# Editing a minibinder against a Chloroflexota nucleotidyltransferase

The target was a nucleotidyltransferase from a Chloroflexota bacterium, possibly a single domain of it: MTELLSPARPIRVQLDPDGVPTQLESAAGWQPVTRVLNRWRIDCDWWRRPVSREYWRLLIDDELAIECYCNRANAEWFVERVYD

Its binding site lay mostly on strands, with adjoining loops. The starting binder was a helical minibinder of 89 residues: NRYDAFLRREAKPVVEILDEYDRLFAGKGLSPELERLLEAFDDRLLTYLISMAPERTESAAEKRRYKAEADRLAREFVRKAEAVLRRAQ

Here is the predicted structure of the unmutated complex.
Amino acid sequence: MTELLSPARPIRVQLDPDGVPTQLESAAGWQPVTRVLNRWRIDCDWWRRPVSREYWRLLIDDELAIECYCNRANAEWFVERVYD
Amino acid sequence: NRYDAFLRREAKPVVEILDEYDRLFAGKGLSPELERLLEAFDDRLLTYLISMAPERTESAAEKRRYKAEADRLAREFVRKAEAVLRRAQ
């Protein structure tokens, strides 16, 4: 089962030196990113408001797949989809 | 890029009312009331519109659900924006 979060939920993230997520904060505390399943970028000009997001599909603790993004304008991170 | 074309097509009534506002007010930008309306819908509408893209969602049932939510949000935005435009004129 997947759940699309609208609005997306703000999260804190720890990154490695290359900018790849390694830990995500949840209600239960920090959870390890165990695999990066996909990465893509969305750049568009939604009604004179630039939208620039780096999307990541991640496997968390070998069990939970999620999609999150980084708003590239301010480096804020959000969870947008959860797969379970 | 192709997301621009996709979003303009799928949210056409929203784009049209915002374009009309901009034309009428010579590019002075949105009124504070319209900006607040757009802010209230923007992230939610974009979430559903972007999630309909074939690269993100493979299930036809999920795509139909996301489209329905996007259309519902767009209709609500247009209704409220039209009321704002009437009061501004």

The target site offered hydrophobic surface at L4, W40, I42, C44, W46 and W47, along with charged residues such as R48, R49, E67, E80 and R81. Each design was made from the best one so far, called the baseline, and its edits were kept only if it replaced that baseline. All structures and binding effects were computed rather than measured, and could be mistaken.

1. T47Y and T57W replaced two binder threonines: T47 touched target L4 and hydrogen-bonded to E80, and T57 hydrogen-bonded to target R81. The predicted binding call was essentially no change, so the baseline stayed. Y47 lay against target L4 and E80 and bonded to R81, while W57 found no lasting partner, so gains and losses may have cancelled.

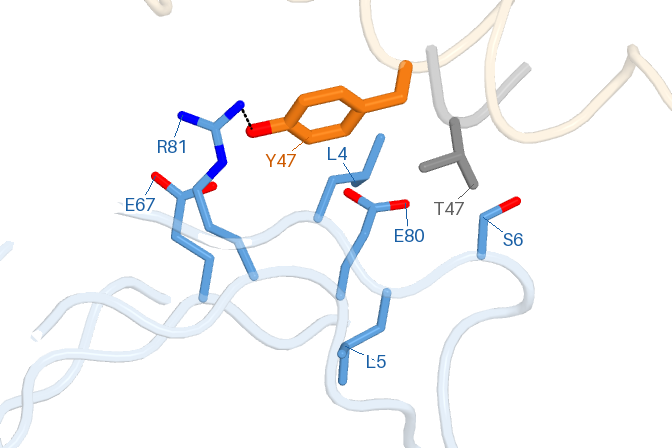
T47Y by target L4, L5, S6, E67, E80 and R81, with the old side chain gray, the new orange and the target blue. Throughout, dashed lines are the polar contacts of just the one model drawn; the discussion ignores those that don't recur across predictions.

2. D4S and L38V edited an aspartate that touched target C44 and bonded to the D45 backbone, and a leucine resting on target R49. The modelled affinity roughly equalled the baseline's, and neither edit was kept. S4 preserved the backbone bond and V38 lost its contact, suggesting that the lost packing mattered little.

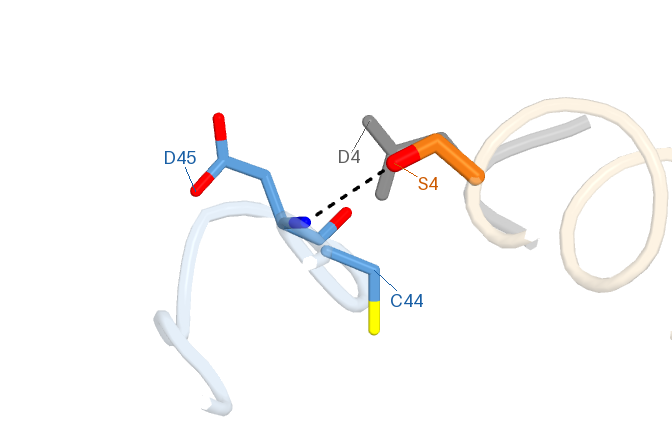
D4S beside target C44 and D45.

3. S51Q and T57P changed a serine against target L4 and the threonine bonded to target R81. In the prediction, this design seemed to bind far more strongly, and it became the baseline. Q51 still touched target L4 and added hydrogen bonds to E80 and R81. P57 rested on target N38 and W40, its backbone bonding to target R57. Glutamine's longer reach and proline's stiffening of the loop were both plausible causes.

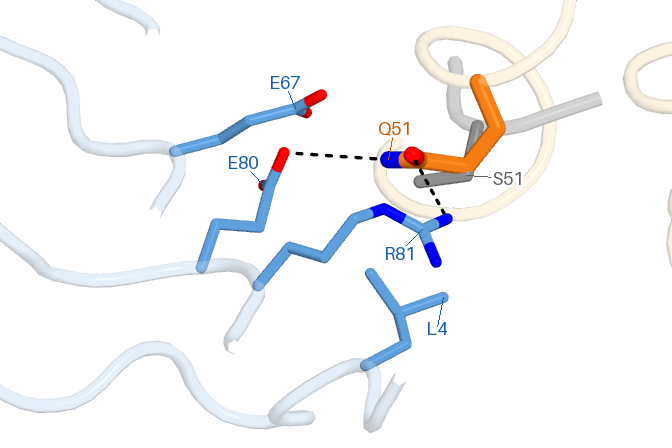
S51Q among target L4, E67, E80 and R81.

4. V15M and L45Y replaced a valine touching target W46 and a leucine without steady contact in this baseline. Versus the baseline, the design was predicted to be much the weaker binder. M15 met target W47, Y45 only grazed target W46, and binder E55 lost target W40 and I42. The larger side chains may have disturbed how the binder sat.

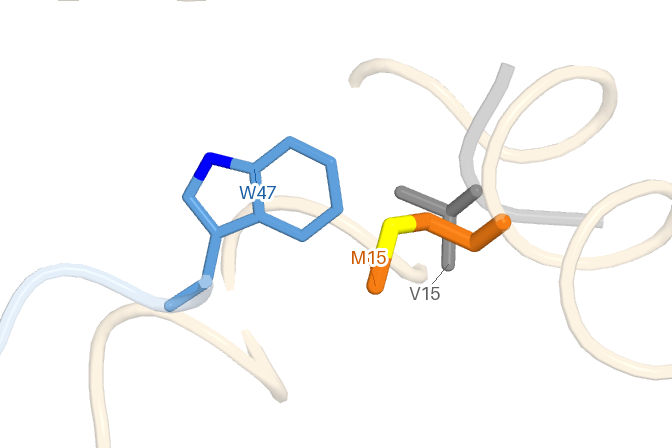
V15M near target W47, with the old binder laid onto the new pose.

5. D4V and P57Y removed the aspartate bonded to the target D45 backbone and the proline on target N38 and W40. The computed binding outlook was strongly negative. No reliable pose emerged, so contacts could not explain the loss.

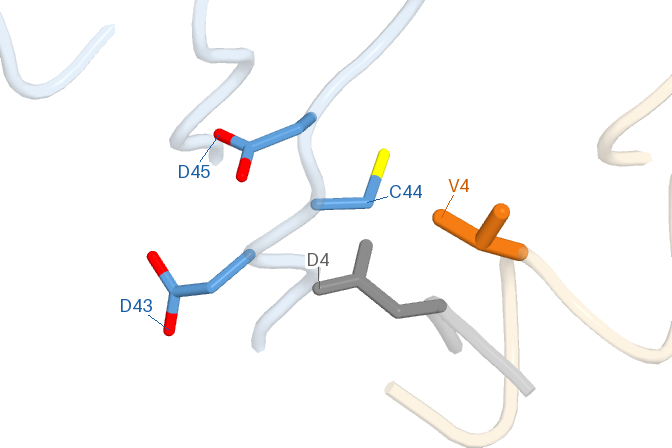
D4V beside target D43, C44 and D45.

6. L18Y and D43I changed a leucine against target W46 and W47, and an aspartate that bonded to target S6 and touched P7. The predicted call was a large loss. Y18 retained only target W47, and I43 had no steady partner. Poorer fit against the tryptophans or the missing hydrogen bond could have been responsible.

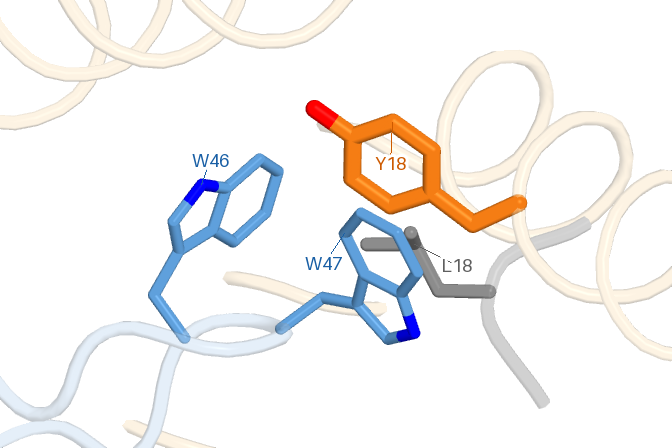
L18Y beside target W46 and W47.

7. E35D and E55D shortened two glutamates, the first salt-bridged to target R49 and the second lying across target W40 and I42. The expected affinity trailed the baseline's. D35 lost its bridge and D55 merely brushed target W40. Since charge was conserved, reach probably mattered.

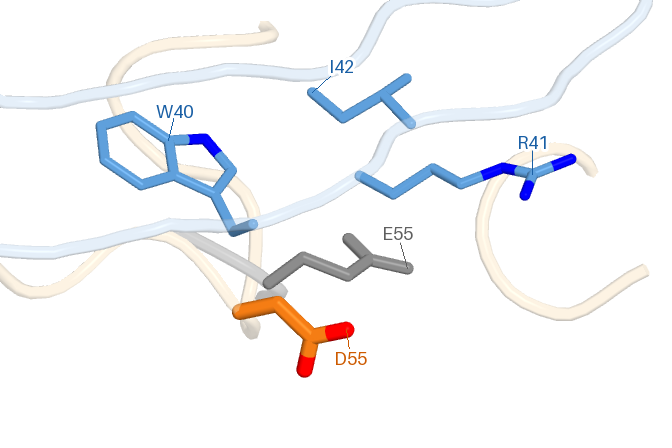
E55D beside target W40, R41 and I42.

8. Q51S and P57N replaced the glutamine bonded to target E80 and R81 and the proline on target N38 and W40. As modelled, the design seemed to bind about as strongly as the baseline, which stayed. S51 had no steady contact, and N57 skimmed target R57, E67 and Y83. The binder shifted, bringing its V14 and V15 onto target W47 and its E35 to target R48, which perhaps compensated.

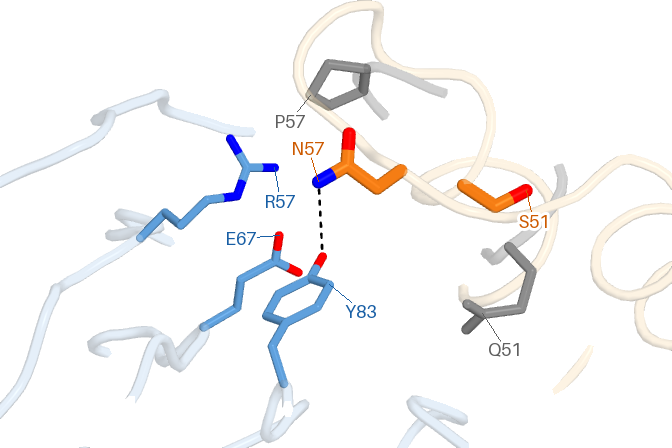
P57N and Q51S with target R57, E67 and Y83, the old binder laid onto the new pose.

9. L7A and R44A trimmed a leucine against target C44 and W46 and an arginine grazing target S6. Versus the baseline, this was predicted to be a far weaker binder. A7 reached only target W46, the pose moved, and binder Q51 lost its bond to target E80. The removed bulk may have helped seat the helices.

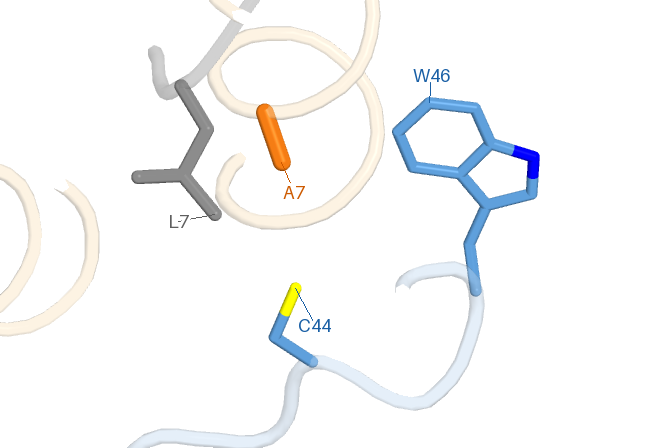
L7A beside target C44 and W46.

10. D4A and R56I edited the aspartate bonded to target D45 and an arginine that lay on target W40 and salt-bridged E67, close to the target's positive R57 and R81. The predicted outlook was strongly negative. The binder could not be placed with confidence, so loss of the salt bridge was only a possible cause.

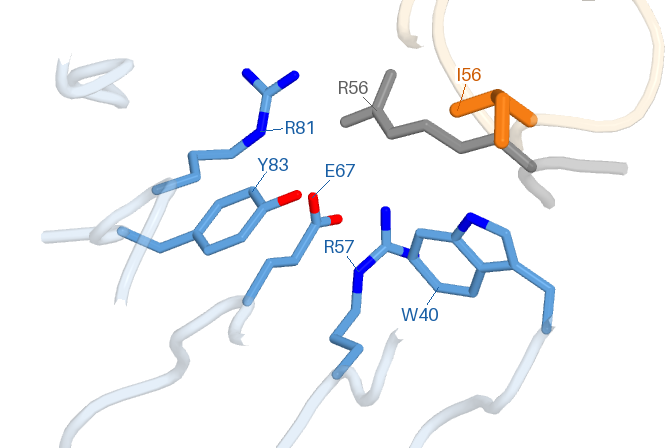
R56I among target W40, R57, E67, R81 and Y83.

11. L38V and Q51R changed a leucine now on target W47 and the glutamine linking target E80 and R81. The computed binding call was a loss. V38 touched target R49, while R51 formed salt bridges with target E67 and E80 but sat near target R81. That repulsion, or binder E55 leaving target W40 and I42, may have outweighed the new bridges.

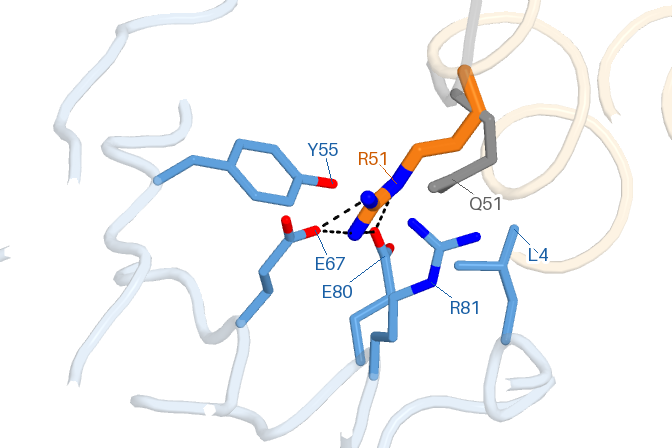
Q51R among target L4, Y55, E67, E80 and R81.

12. L38K and Q51T replaced the same leucine on target W47 and glutamine at target E80 and R81. The modelled affinity fell far behind the baseline's. In a shifted pose, K38 still touched target W47 but approached positive R48, and T51 had no lasting contact. Repulsion and lost hydrogen bonds may both have contributed.

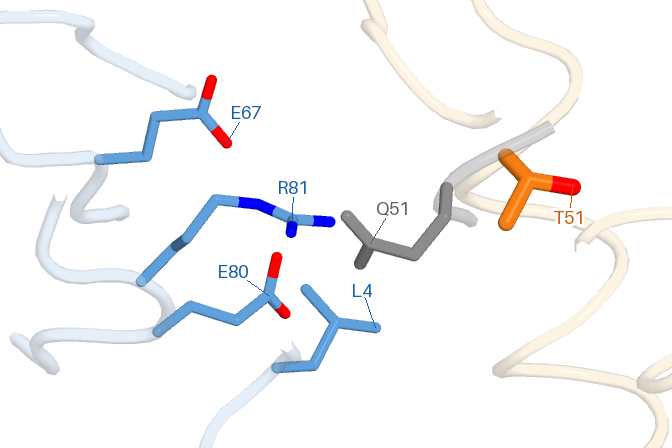
Q51T among target L4, E67, E80 and R81.

13. N1D and L49A changed an asparagine bonded to the target D43 backbone and a leucine lightly touching target W46. In the prediction, the design seemed to bind less strongly than the baseline. D1 lost the bond, while A49 settled against target W46. Aspartate's side chain lacks asparagine's hydrogen-bond donor, which could account for part of the loss.

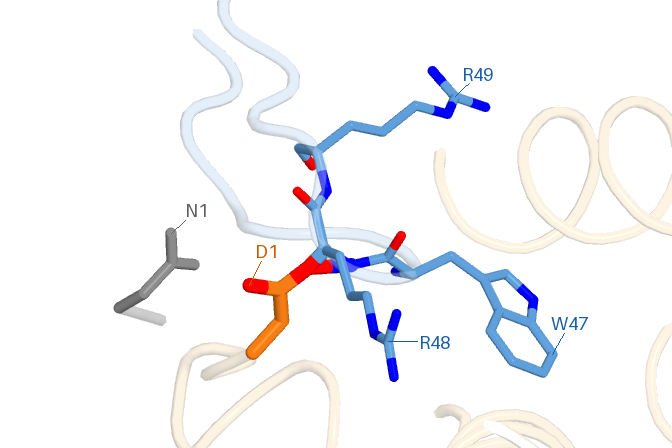
N1D with target W47, R48 and R49, the old binder laid onto the new pose.

14. Q51K and P57Y replaced the glutamine at target L4, E80 and R81 and the proline at target N38, W40 and R57. Versus the baseline, the design was expected to be much the weaker binder. It yielded no trustworthy pose from which to read a cause.

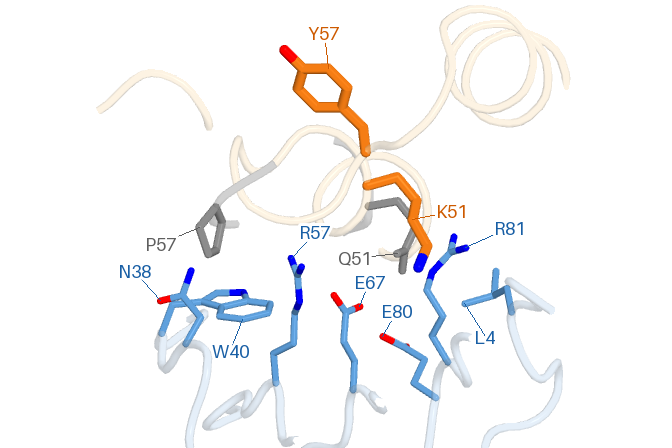
Q51K and P57Y with target L4, N38, W40, R57, E67, E80 and R81.

15. I50F and A74F edited an isoleucine touching target Y55 and an alanine without steady target contact. The computed outlook was positive, and this design became the baseline. F50 spread across target I42, C44, V51, R53 and Y55, while F74 stayed off the target. The broad ring at position 50 plausibly filled this largely hydrophobic patch better, although an indirect contribution from F74 could not be excluded.

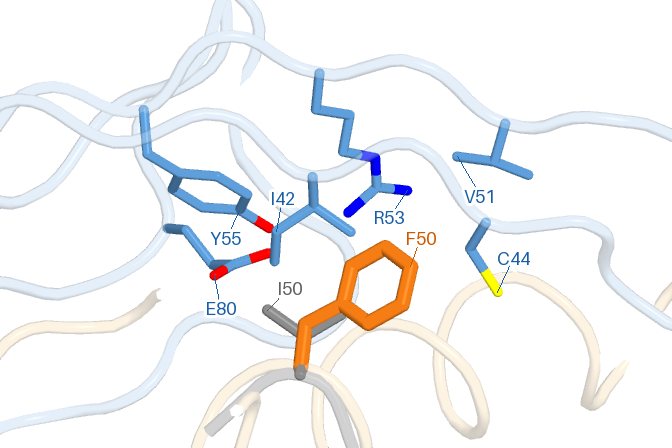
I50F among target I42, C44, V51, R53, Y55 and E80.

16. L46K and L49K replaced two leucines that both rested on target W46. The predicted call was a large loss. No dependable pose was found, but burying two charges where leucines had covered the tryptophan would probably be costly.

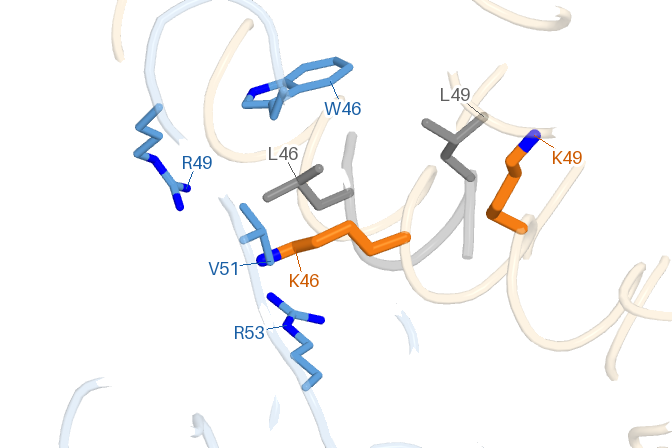
L46K and L49K with target W46, R49, V51 and R53, the variant laid onto the earlier pose.

17. Q51S and P57A shrank the glutamine bonded to target E80 and R81 and the proline on target N38 and W40. The modelled affinity trailed the baseline's by a wide margin. S51 kept only target L4, and A57 just grazed target R81. The lost bonds and packing apparently went uncompensated, unlike in design 8.

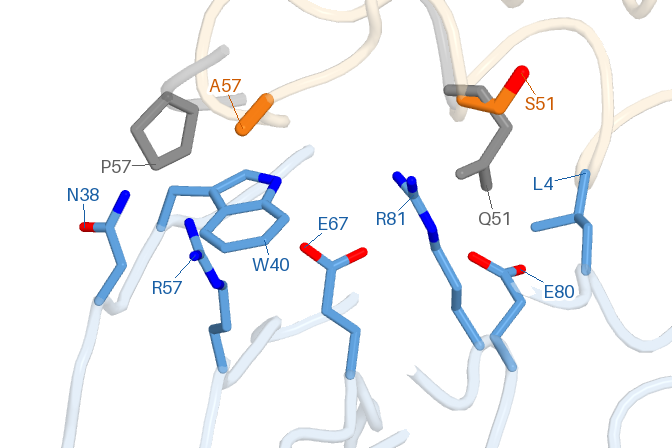
Q51S and P57A with target L4, N38, W40, R57, E67, E80 and R81.

18. E55G and P57H changed two binder loop residues on target W40, the proline also contacting target N38 and R57. As computed, the design seemed to bind far less strongly than the baseline. Neither new residue held a contact, and binder R56 lost a hydrogen bond to target Y83. A more flexible loop may have fitted the strands less well.

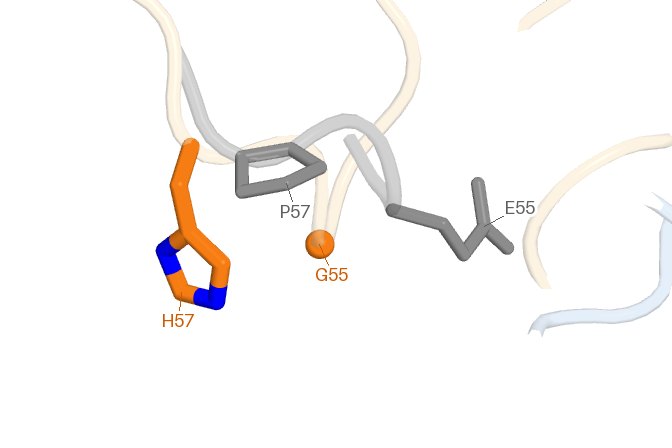
P57H and E55G, the old binder laid onto the new pose, with no target residue near enough to draw.

19. D4S and Q51S replaced an aspartate that now lacked steady contact and the glutamine at target L4, E80 and R81. Versus the baseline, this was predicted to be a much weaker binder. Neither serine engaged the target, and the pose shifted, costing packing on target L4, I42 and E80. D4S had been tolerated in design 2 and Q51S in design 8, so their effects probably depended on the surrounding sequence.

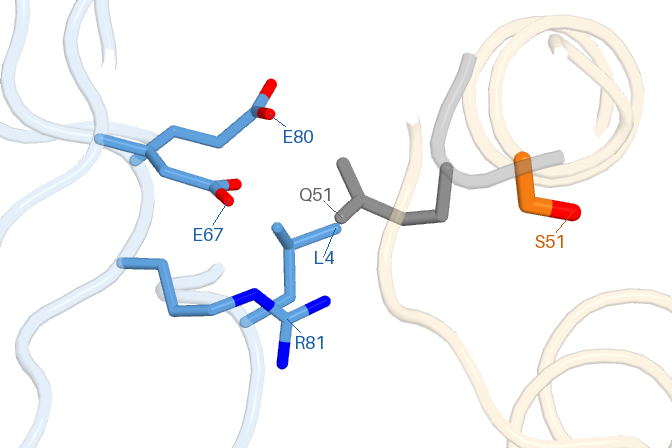
Q51S among target L4, E67, E80 and R81.

The best overall was design 15, which carried S51Q, T57P, I50F and A74F. It had a confidently modelled interface and was predicted to bind far better than the start: NRYDAFLRREAKPVVEILDEYDRLFAGKGLSPELERLLEAFDDRLLTYLFQMAPERPESAAEKRRYKAEADRLFREFVRKAEAVLRRAQ

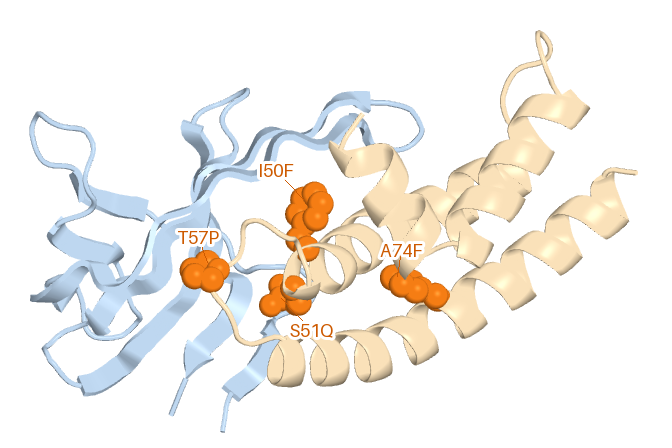
The final complex, with the target pale blue, the binder pale orange and side chains changed from the start as orange spheres.

The predictions favored hydrophobic cover for the target's tryptophans: binder L7, L45, L46 and L49 on target W46, and binder L18, L30 and L38 on target W47. Beside them, binder D42 bonded to target W46 and R49. They also favored an aromatic ring at binder position 50, over the patch around target I42 and Y55, and glutamine at position 51, whose neutral amide could bond to both target E80 and R81. In the binder's loop, a long E55, a positive R56 and a rigid P57 covered target W40, with the arginine pairing with target E67.

Because edits came in pairs, these preferences were inferences, and design 8 showed that a shifted pose might manage without Q51 and P57. The predictions otherwise argued against lysines or tyrosines in place of the leucines near target W46 and W47, short or positive side chains at binder position 51, a shortened residue 55, and tyrosine, histidine or alanine in place of the binder's P57.